The starting design is a 70-residue minibinder that lays one helix against a helix of its target, a STAS/SEC14 domain-containing protein from Alteromonadaceae, with a short strand and loop alongside. All structures and binding effects described here are model predictions, and experiments might show otherwise.

Target sequence: MNGHILEATFYDYWDADIFESFISEVKVSLIRLRGQEWGSMTDLRQWDGGNHEFRFAAKAELNRLVAAGSSHAAYIIQDNSPYLELINDVAPTLSGYKRRLFTNKADAVKWLEESGFKLSLVSKEYDEQEK

Starting binder: PSVARLVFIWKPLSPALRREGERLAAEVLSEEELRGLTPEQRRYVFVRALAYEGDAEVIRRAVARARARN

In silico complex, binder last:
């Protein structure tokens, strides 16, 4: 499988505007994937949650992302994260979409690689030469 | 908080994507409106033009939001 991993780290408290900005960048990244399946890795350890408008927008978007090829989603959380209910609400397990929680990045990467995806490391050579 | 550090990993638009975003935006915005945007504001608008396949309402809202951000 020649899948890519879309990597993000969330910081601070999210509203619908921050989510809209994030999802717009994701959609542009999907243009290059040409409908291929992709994995995601989202680090939530520094995230302070989101408001009602964020929750509504994120729920509405999940099905569209799955239809666009999101098949595996790893979320990295703190031990005893206070946001488990929120994560389960906006990113539940669905048919054809596997979602897993991890407490460290290495385990998330291992799972995504075992699932056939590759983590693209950000570097000058990658940004300039491999694109 | 900065967009590059606080939200997600992002890259500059490739030349091909920048041209396509500009083409989609130009179907909705006048040449004068486009010239009135800074390079950062144009990127903001082009990303959304690409993300939403040139939807006119999305593009007009993106211009308004880009200008409100300075």
């Amino acid at each position: 499988m020649n899948g890519h991993i879309l990597e993000a780290t969330f910081y601070d408290y999210w509203d619908a505007d921050i989510f809209e900005s994030f999802i717009s960048e994701v959609k542009v990244s999907l243009i290059r994937l040409r409908g291929q399946e992709w994995g995601s890795m989202t680090d939530l350890r520094q995230w302070d949650g989101g408001n009602h408008e964020f929750r509504f927008a994120a729920k509405a978007e999940l099905n569209r992302l799955v239809a666009a090829g999101s098949s595996h989603a790893a979320y990295i959380i703190q031990d005893n994260s206070p946001y488990l209910e929120l994560i389960n609400d906006v990113a539940p397990t669905l048919s054809g979409y596997k979602r897993r929680l991890f407490t460290n990045k290495a385990d998330a990467v291992k799972w995504l690689e075992e699932s056939g995806f590759k983590l693209s490391l950000v570097s000058k050579e990658y940004d300039e030469q491999e694109k | 908080p900065s967009v590059a550090r606080l939200v997600f990993i992002w890259k500059p638009l490739s030349p091909a994507l920048r041209r396509e975003g500009e083409r989609l935006a130009a179907e909705v915005l006048s040449e004068e409106e486009l010239r009135g945007l800074t390079p950062e504001q144009r990127r903001y608008v082009f990303v959304r033009a690409l993300a939403y396949e040139g939807d006119a309402e999305v593009i007009r809202r993106a211009v308004a939001r880009a200008r409100a951000r300075n």

On the binder's third helix, Val47, Leu50, Ala51 and Tyr52 cover the target from Ser24 to Ile31, while the binder's Phe8 rests on target Phe22 and Glu25. Salt bridges flank this patch: binder Lys11, Arg43, Arg48 and Arg65 pair with target Asp127, Glu25, Glu20 and Asp17, respectively. Each step modifies the best design so far, and its swaps are kept only if it ranks better. Residues below belong to the binder unless marked as the target's.

Swapping Leu6 to Val and Leu17 to Val is predicted to weaken binding greatly. Leu6, on the strand, has no stable target contact, and Leu17, on the first helix, only grazes target Val28 and Ile31. The variant cannot be placed reliably, which such sparse contacts do not explain.

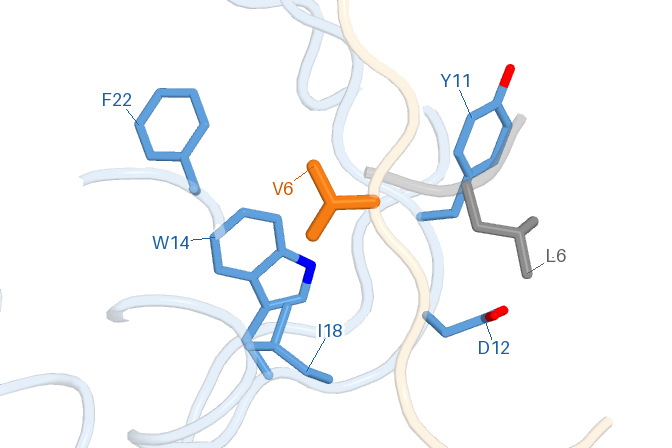
Leu6 to Val overlaid on the earlier pose, with the old side chain gray, the new one orange, and target residues including Trp14 and Phe22 blue. Throughout, dashed lines are the polar contacts of just the one model drawn; some don't hold up in repeat predictions, and the text doesn't count them.

Phe8 to Pro with Lys11 to Ala ranks worse. The swaps remove the ring lying on target Phe22 and the charge paired with target Asp127, and the pose becomes uncertain. Proline also lacks the backbone NH that strands use for pairing, so several causes are plausible.

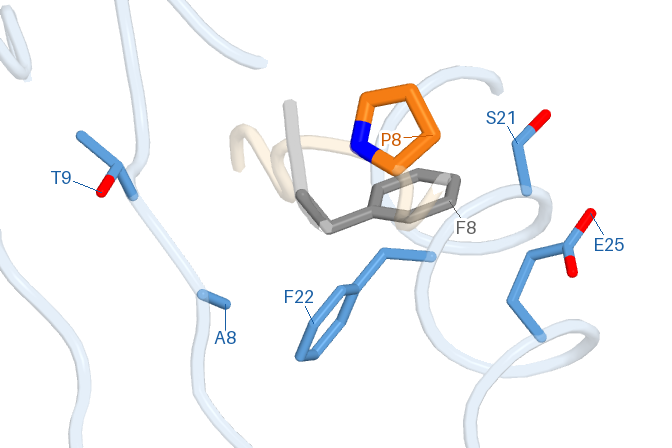
Phe8 to Pro overlaid on the earlier pose, beside target Phe22 and Glu25.

Ile9 to Val and Leu17 to Asn are expected to give a much weaker binder. Both original residues only brush the target, yet no dependable pose remains. A polar asparagine might disturb the binder's own packing, though the contacts cannot show this.

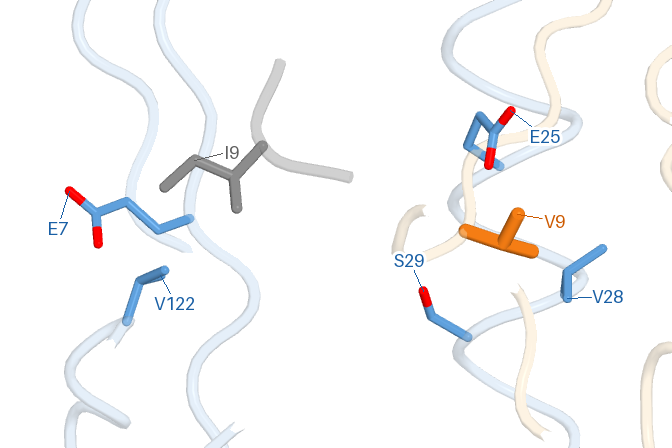
Ile9 to Val overlaid on the earlier pose, near target Glu7, Glu25 and Ser29.

Pro1 to Gln together with Arg48 to His is predicted to strengthen binding, and both swaps are kept. Position 1 makes no lasting contact either way. His48 gives up the arginine's salt bridge to target Glu20 and hydrogen bond to target Ser21, and lies against target Ser21 and Ser24. The binder shifts, bringing Ala4 onto target Trp14 and Leu6 onto target Phe22, while Lys11 loses its salt bridge. The new nonpolar packing may outweigh the lost charge pairs.

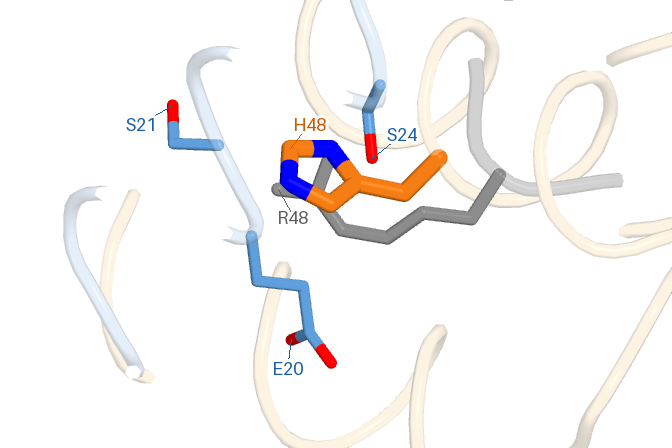
Arg48 to His, with target Glu20, Ser21 and Ser24.

The next step, Val7 to Asp and Ile9 to Val, ranks better and is carried forward. As the pose shifts again, Val9 meets target Glu25, where the isoleucine had no regular partner. Asp7 turns a glancing contact into packing against target Glu7 and Ser123, although it brings two negative charges close together. The closer fit may compensate for that repulsion, but neither swap can be credited alone.

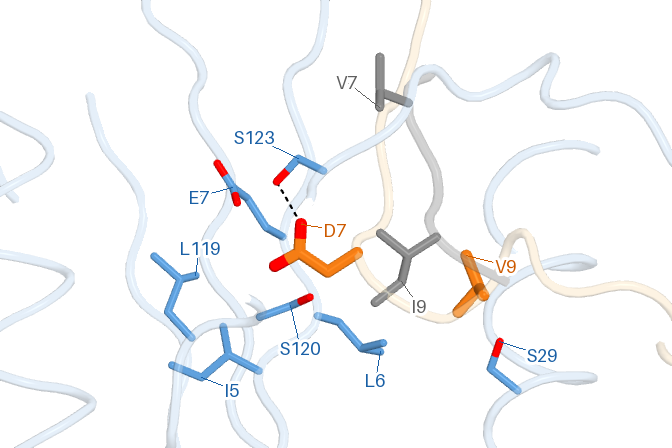
Val7 to Asp and Ile9 to Val near target Glu7, Ser29 and Ser123, with the old binder overlaid on the new pose.

With Phe8 to Arg and Arg61 to Glu, the design ranks far worse. In the best design so far, Phe8 touches target Leu6 and Ser29, and Arg61 pairs with target Glu20. The variant has no clear placement, perhaps because one swap puts charge into a packing contact and the other turns attraction into repulsion.

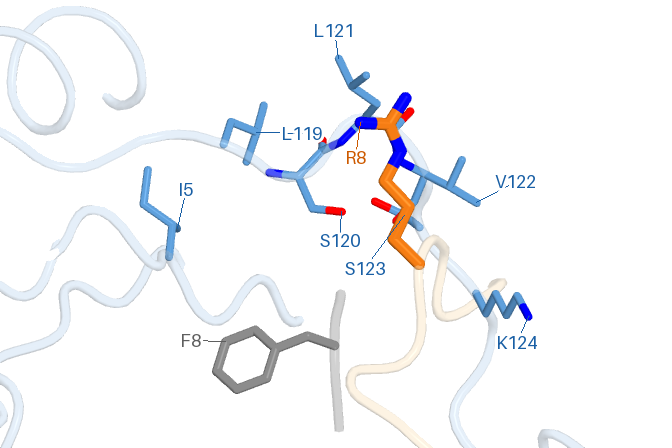
Phe8 to Arg overlaid on the earlier pose, beside target Ile5 and Leu119 through Lys124.

Glu40 to Asp plus Arg65 to His is predicted to weaken binding sharply. Glu40 has no consistent target partner, whereas Arg65 bridges target Asp17 and Glu20. Histidine, shorter and mostly neutral, is unlikely to serve both carboxylates, which may be why the pose is no longer defined.

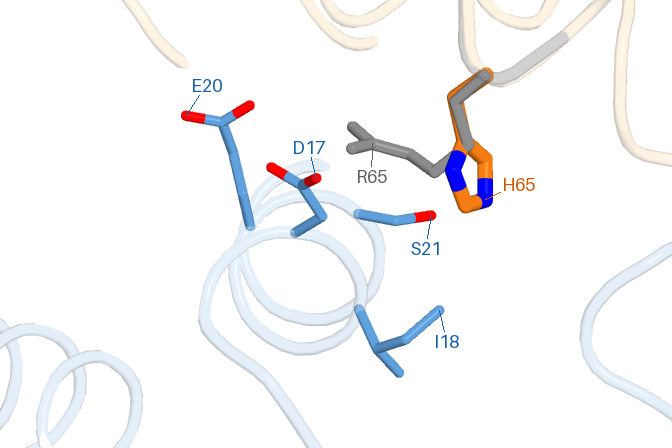
Arg65 to His overlaid on the earlier pose, facing target Asp17 and Glu20.

Changing Pro39 to Asn and His48 to Tyr yields what is expected to be a weaker binder. Position 39 stays out of the interface. Tyr48 keeps the histidine's partners, reaches target Glu20 and hydrogen-bonds to the backbone of target Ser21. The binder also moves, gaining contacts at Arg5 and Leu6 and losing others at Asp7 and Phe8. This exchange offers no obvious reason for the decline.

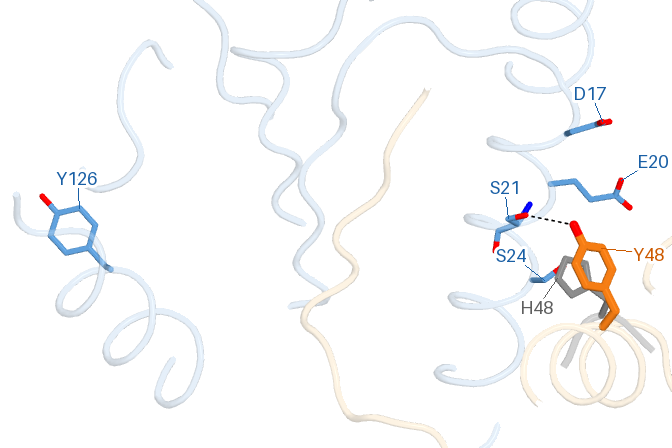
His48 to Tyr, with target Glu20, Ser21 and Ser24.

Phe8 to Arg, now paired with Trp10 to Glu, ranks far worse. No convincing pose emerges. Since Trp10 has no firm hold on the target, the loss of the Phe8 ring is the more direct explanation, though a change in the loop could contribute.

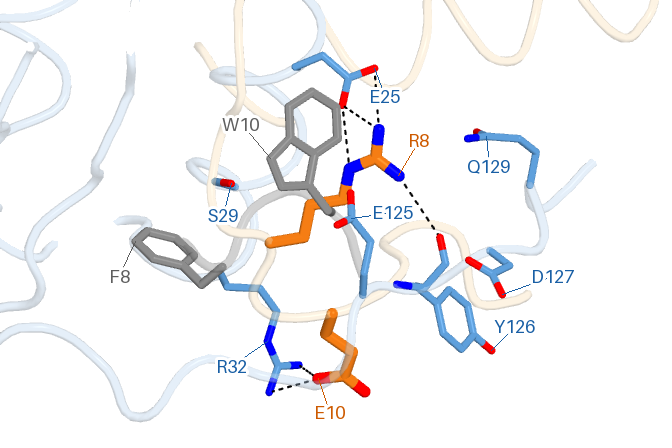
Phe8 to Arg and Trp10 to Glu, near target Glu25, Ser29, Arg32 and Tyr126.

Pro12 to Glu and Leu13 to Gln are predicted to weaken binding severely. The original loop residues merely skim target Arg32 and Val28, respectively, so lost contacts hardly account for the unsettled pose. Proline's rigidity and leucine's nonpolar bulk may help shape the loop.

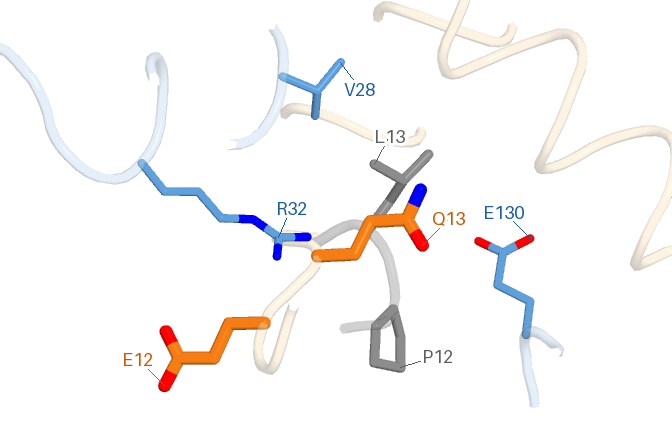
Pro12 to Glu and Leu13 to Gln overlaid on the earlier pose, near target Val28, Arg32 and Glu130.

A much weaker binder is expected from Pro39 to Phe with Leu50 to Val. Pro39 lies outside the interface, but Leu50 leans on target Val28. Valine has less reach and is less suited to a helix, either of which could help explain why the variant finds no reliable seat.

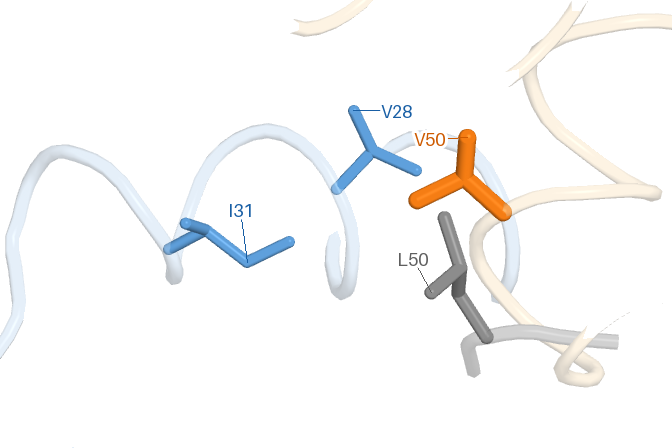
Leu50 to Val, opposite target Val28 and Ile31.

Trp10 to Lys combined with Arg43 to Lys ranks far worse. Of the two original residues, only Arg43 engages the target, through a salt bridge to its Glu25. Lysine keeps the charge, yet the pose becomes doubtful. Arginine's reach and broad hydrogen-bonding group may matter, or the added charge at position 10 may interfere.

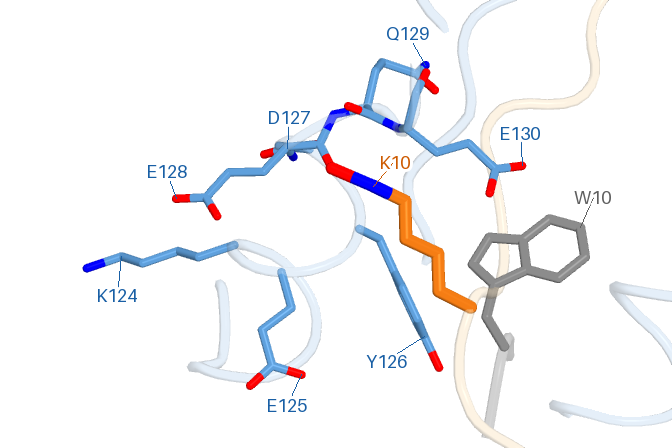
Trp10 to Lys, beside the target stretch from Lys124 to Glu130.

Phe8 to Arg with Trp10 to Tyr is predicted to weaken binding greatly. Position 10 stays aromatic, but the ring against target Leu6 and Ser29 is gone, and the binder has no settled position. Arg8 has now fared badly with three different companion swaps, suggesting that it suits this site poorly.

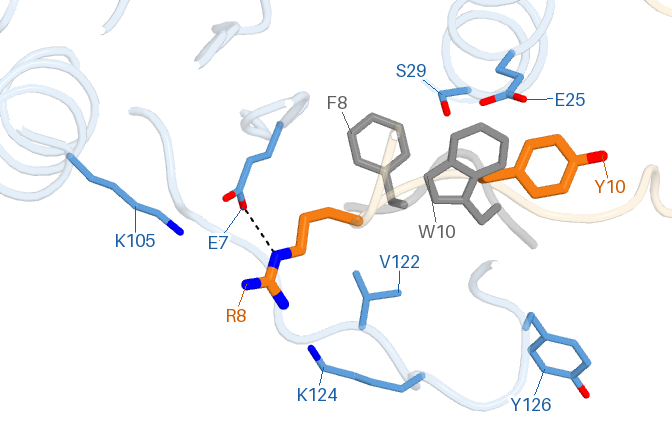
Phe8 to Arg and Trp10 to Tyr, near target Glu7, Glu25, Ser29 and Tyr126.

The design with Phe8 to Ser and Arg69 to Tyr ranks far worse. Arg69 has no stable contact to lose, while serine offers little of phenylalanine's packing surface. The uncertain pose hints that the trouble at position 8 goes beyond added charge.

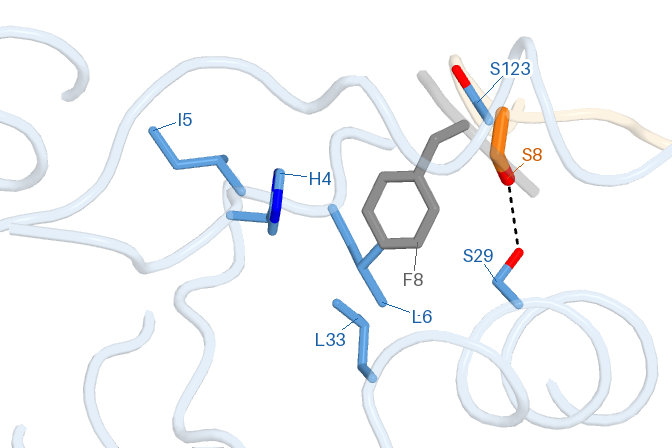
Phe8 to Ser, with target Leu6, Ser29 and Leu33.

Leu6 to Ile and Phe8 to Ala are expected to make a far weaker binder. Leu6 had nestled against target Ala8, Phe22 and Glu25. In the variant's different pose, Ile6 has no persistent contact and Ala8 only grazes target Arg32. Both replacements are nonpolar, so the strand appears to depend on side-chain size and shape as well.

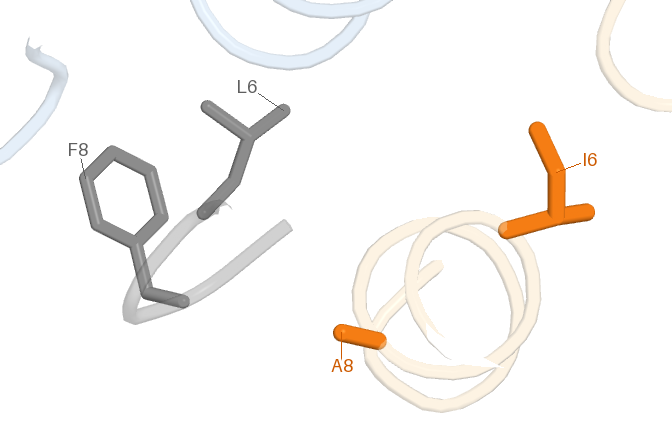
Phe8 to Ala and Leu6 to Ile, with the old binder overlaid on the new pose and no target residue near enough to draw.

Trp10 to Tyr with Lys11 to Met is predicted to strengthen binding greatly, and both swaps are kept. Tyr10 makes light contact with target Glu25, where tryptophan had no fixed partner. Lys11 had only brushed target Arg32, whereas Met11 settles against both that residue and target Val122. A neutral, flexible chain plausibly suits this spot better than a second positive charge, although the two swaps are not tested separately here.

The strand also finds a new seat. Arg5 forms a backbone hydrogen bond with target Tyr11, Leu6 reaches target Phe10 and Trp14, and Phe8 moves off target Leu6. Asp7 leaves the like charge of target Glu7. These indirect changes may supply much of the gain.

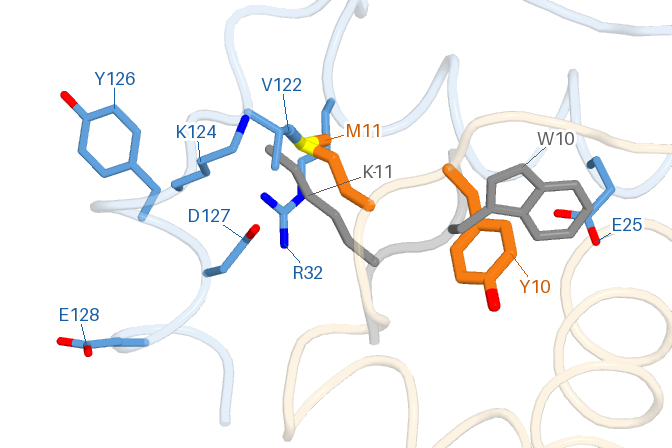
Trp10 to Tyr and Lys11 to Met, with target Glu25, Arg32 and Val122.

Leu6 to Phe plus Pro12 to Ala ranks worse. Phe6 retains the leucine's contacts with target Phe10, Trp14, Ser21 and Phe22 and adds target Glu25, while Phe8 trades target Ala8 for target Ser29. Ala12 exchanges the proline's packing on target Glu130 for a backbone hydrogen bond to target Arg32. The larger ring may nudge the strand out of place, or the loop may loosen.

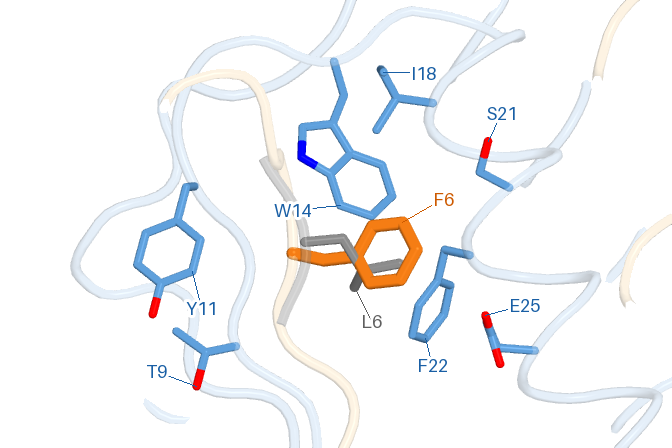
Leu6 to Phe, among target Trp14, Ser21, Phe22 and Glu25.

Swapping Val47 to Leu and Arg61 to Lys is predicted to weaken binding sharply. Val47 fits among target Ser24, Glu25 and Val28, and Arg61 pairs with target Glu20. No trustworthy pose remains, perhaps because leucine holds the helices apart or lysine makes a poorer bridge.

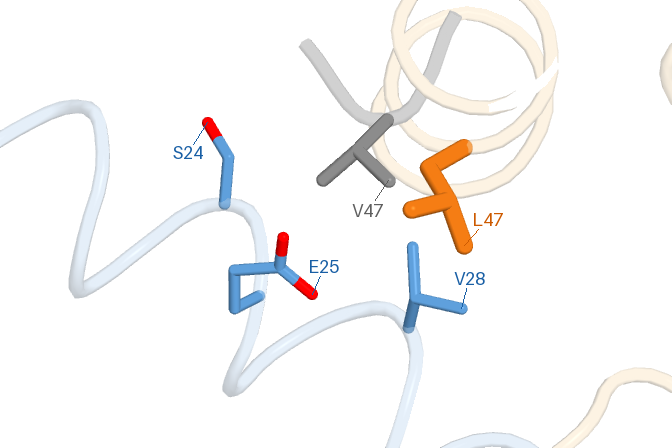
Val47 to Leu, facing target Ser24, Glu25 and Val28.

Met11 to Val with Val47 to Met ranks far worse. One swap shortens the chain that reaches target Arg32 and Val122, and the other lengthens the chain between the helices. The placement is again unresolved, consistent with limited room at position 47, though either swap could be responsible.

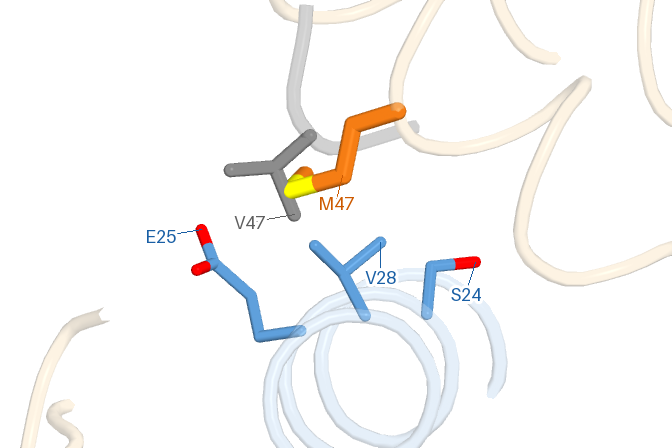
Val47 to Met, facing target Ser24, Glu25 and Val28.

The best design overall carries Pro1 to Gln, Val7 to Asp, Ile9 to Val, Trp10 to Tyr, Lys11 to Met and Arg48 to His. It is expected to be a much stronger binder than the starting design, and its interface is predicted with confidence.

Final binder: QSVARLDFVYMPLSPALRREGERLAAEVLSEEELRGLTPEQRRYVFVHALAYEGDAEVIRRAVARARARN

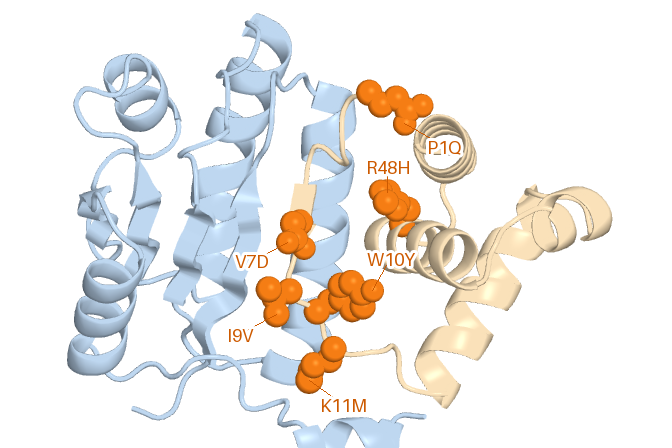
The final complex, with the target pale blue, the binder pale orange and the side chains that differ from the start as orange spheres.

Against this target, the predictions favor a binder that combines strand pairing with close helix packing. The backbones of Arg5, Asp7 and Val9 hydrogen-bond to those of target Tyr11, Thr9 and Glu7. Between them, the preferred side chains are leucine at position 6, against target Phe10, Trp14 and Phe22, and phenylalanine at position 8, against target Ala8, Phe22, Glu25 and Val26. In the loop, the favored combination is Tyr10 with a long, neutral Met11 beside target Arg32 and Val122, followed by Pro12.

Along the target helix, the predictions favor a compact valine at position 47, histidine at 48 and leucine at 50, with arginines at 43, 61 and 65 to meet target Glu25, Glu20 and Asp17. They argue against removing the Phe8 ring, enlarging Val47, replacing those arginines even with lysine, or changing Leu13 and Leu17 just because their contacts look minor. Every step alters two residues, so these preferences are inferences, best supported where a pattern recurs, as it does at position 8.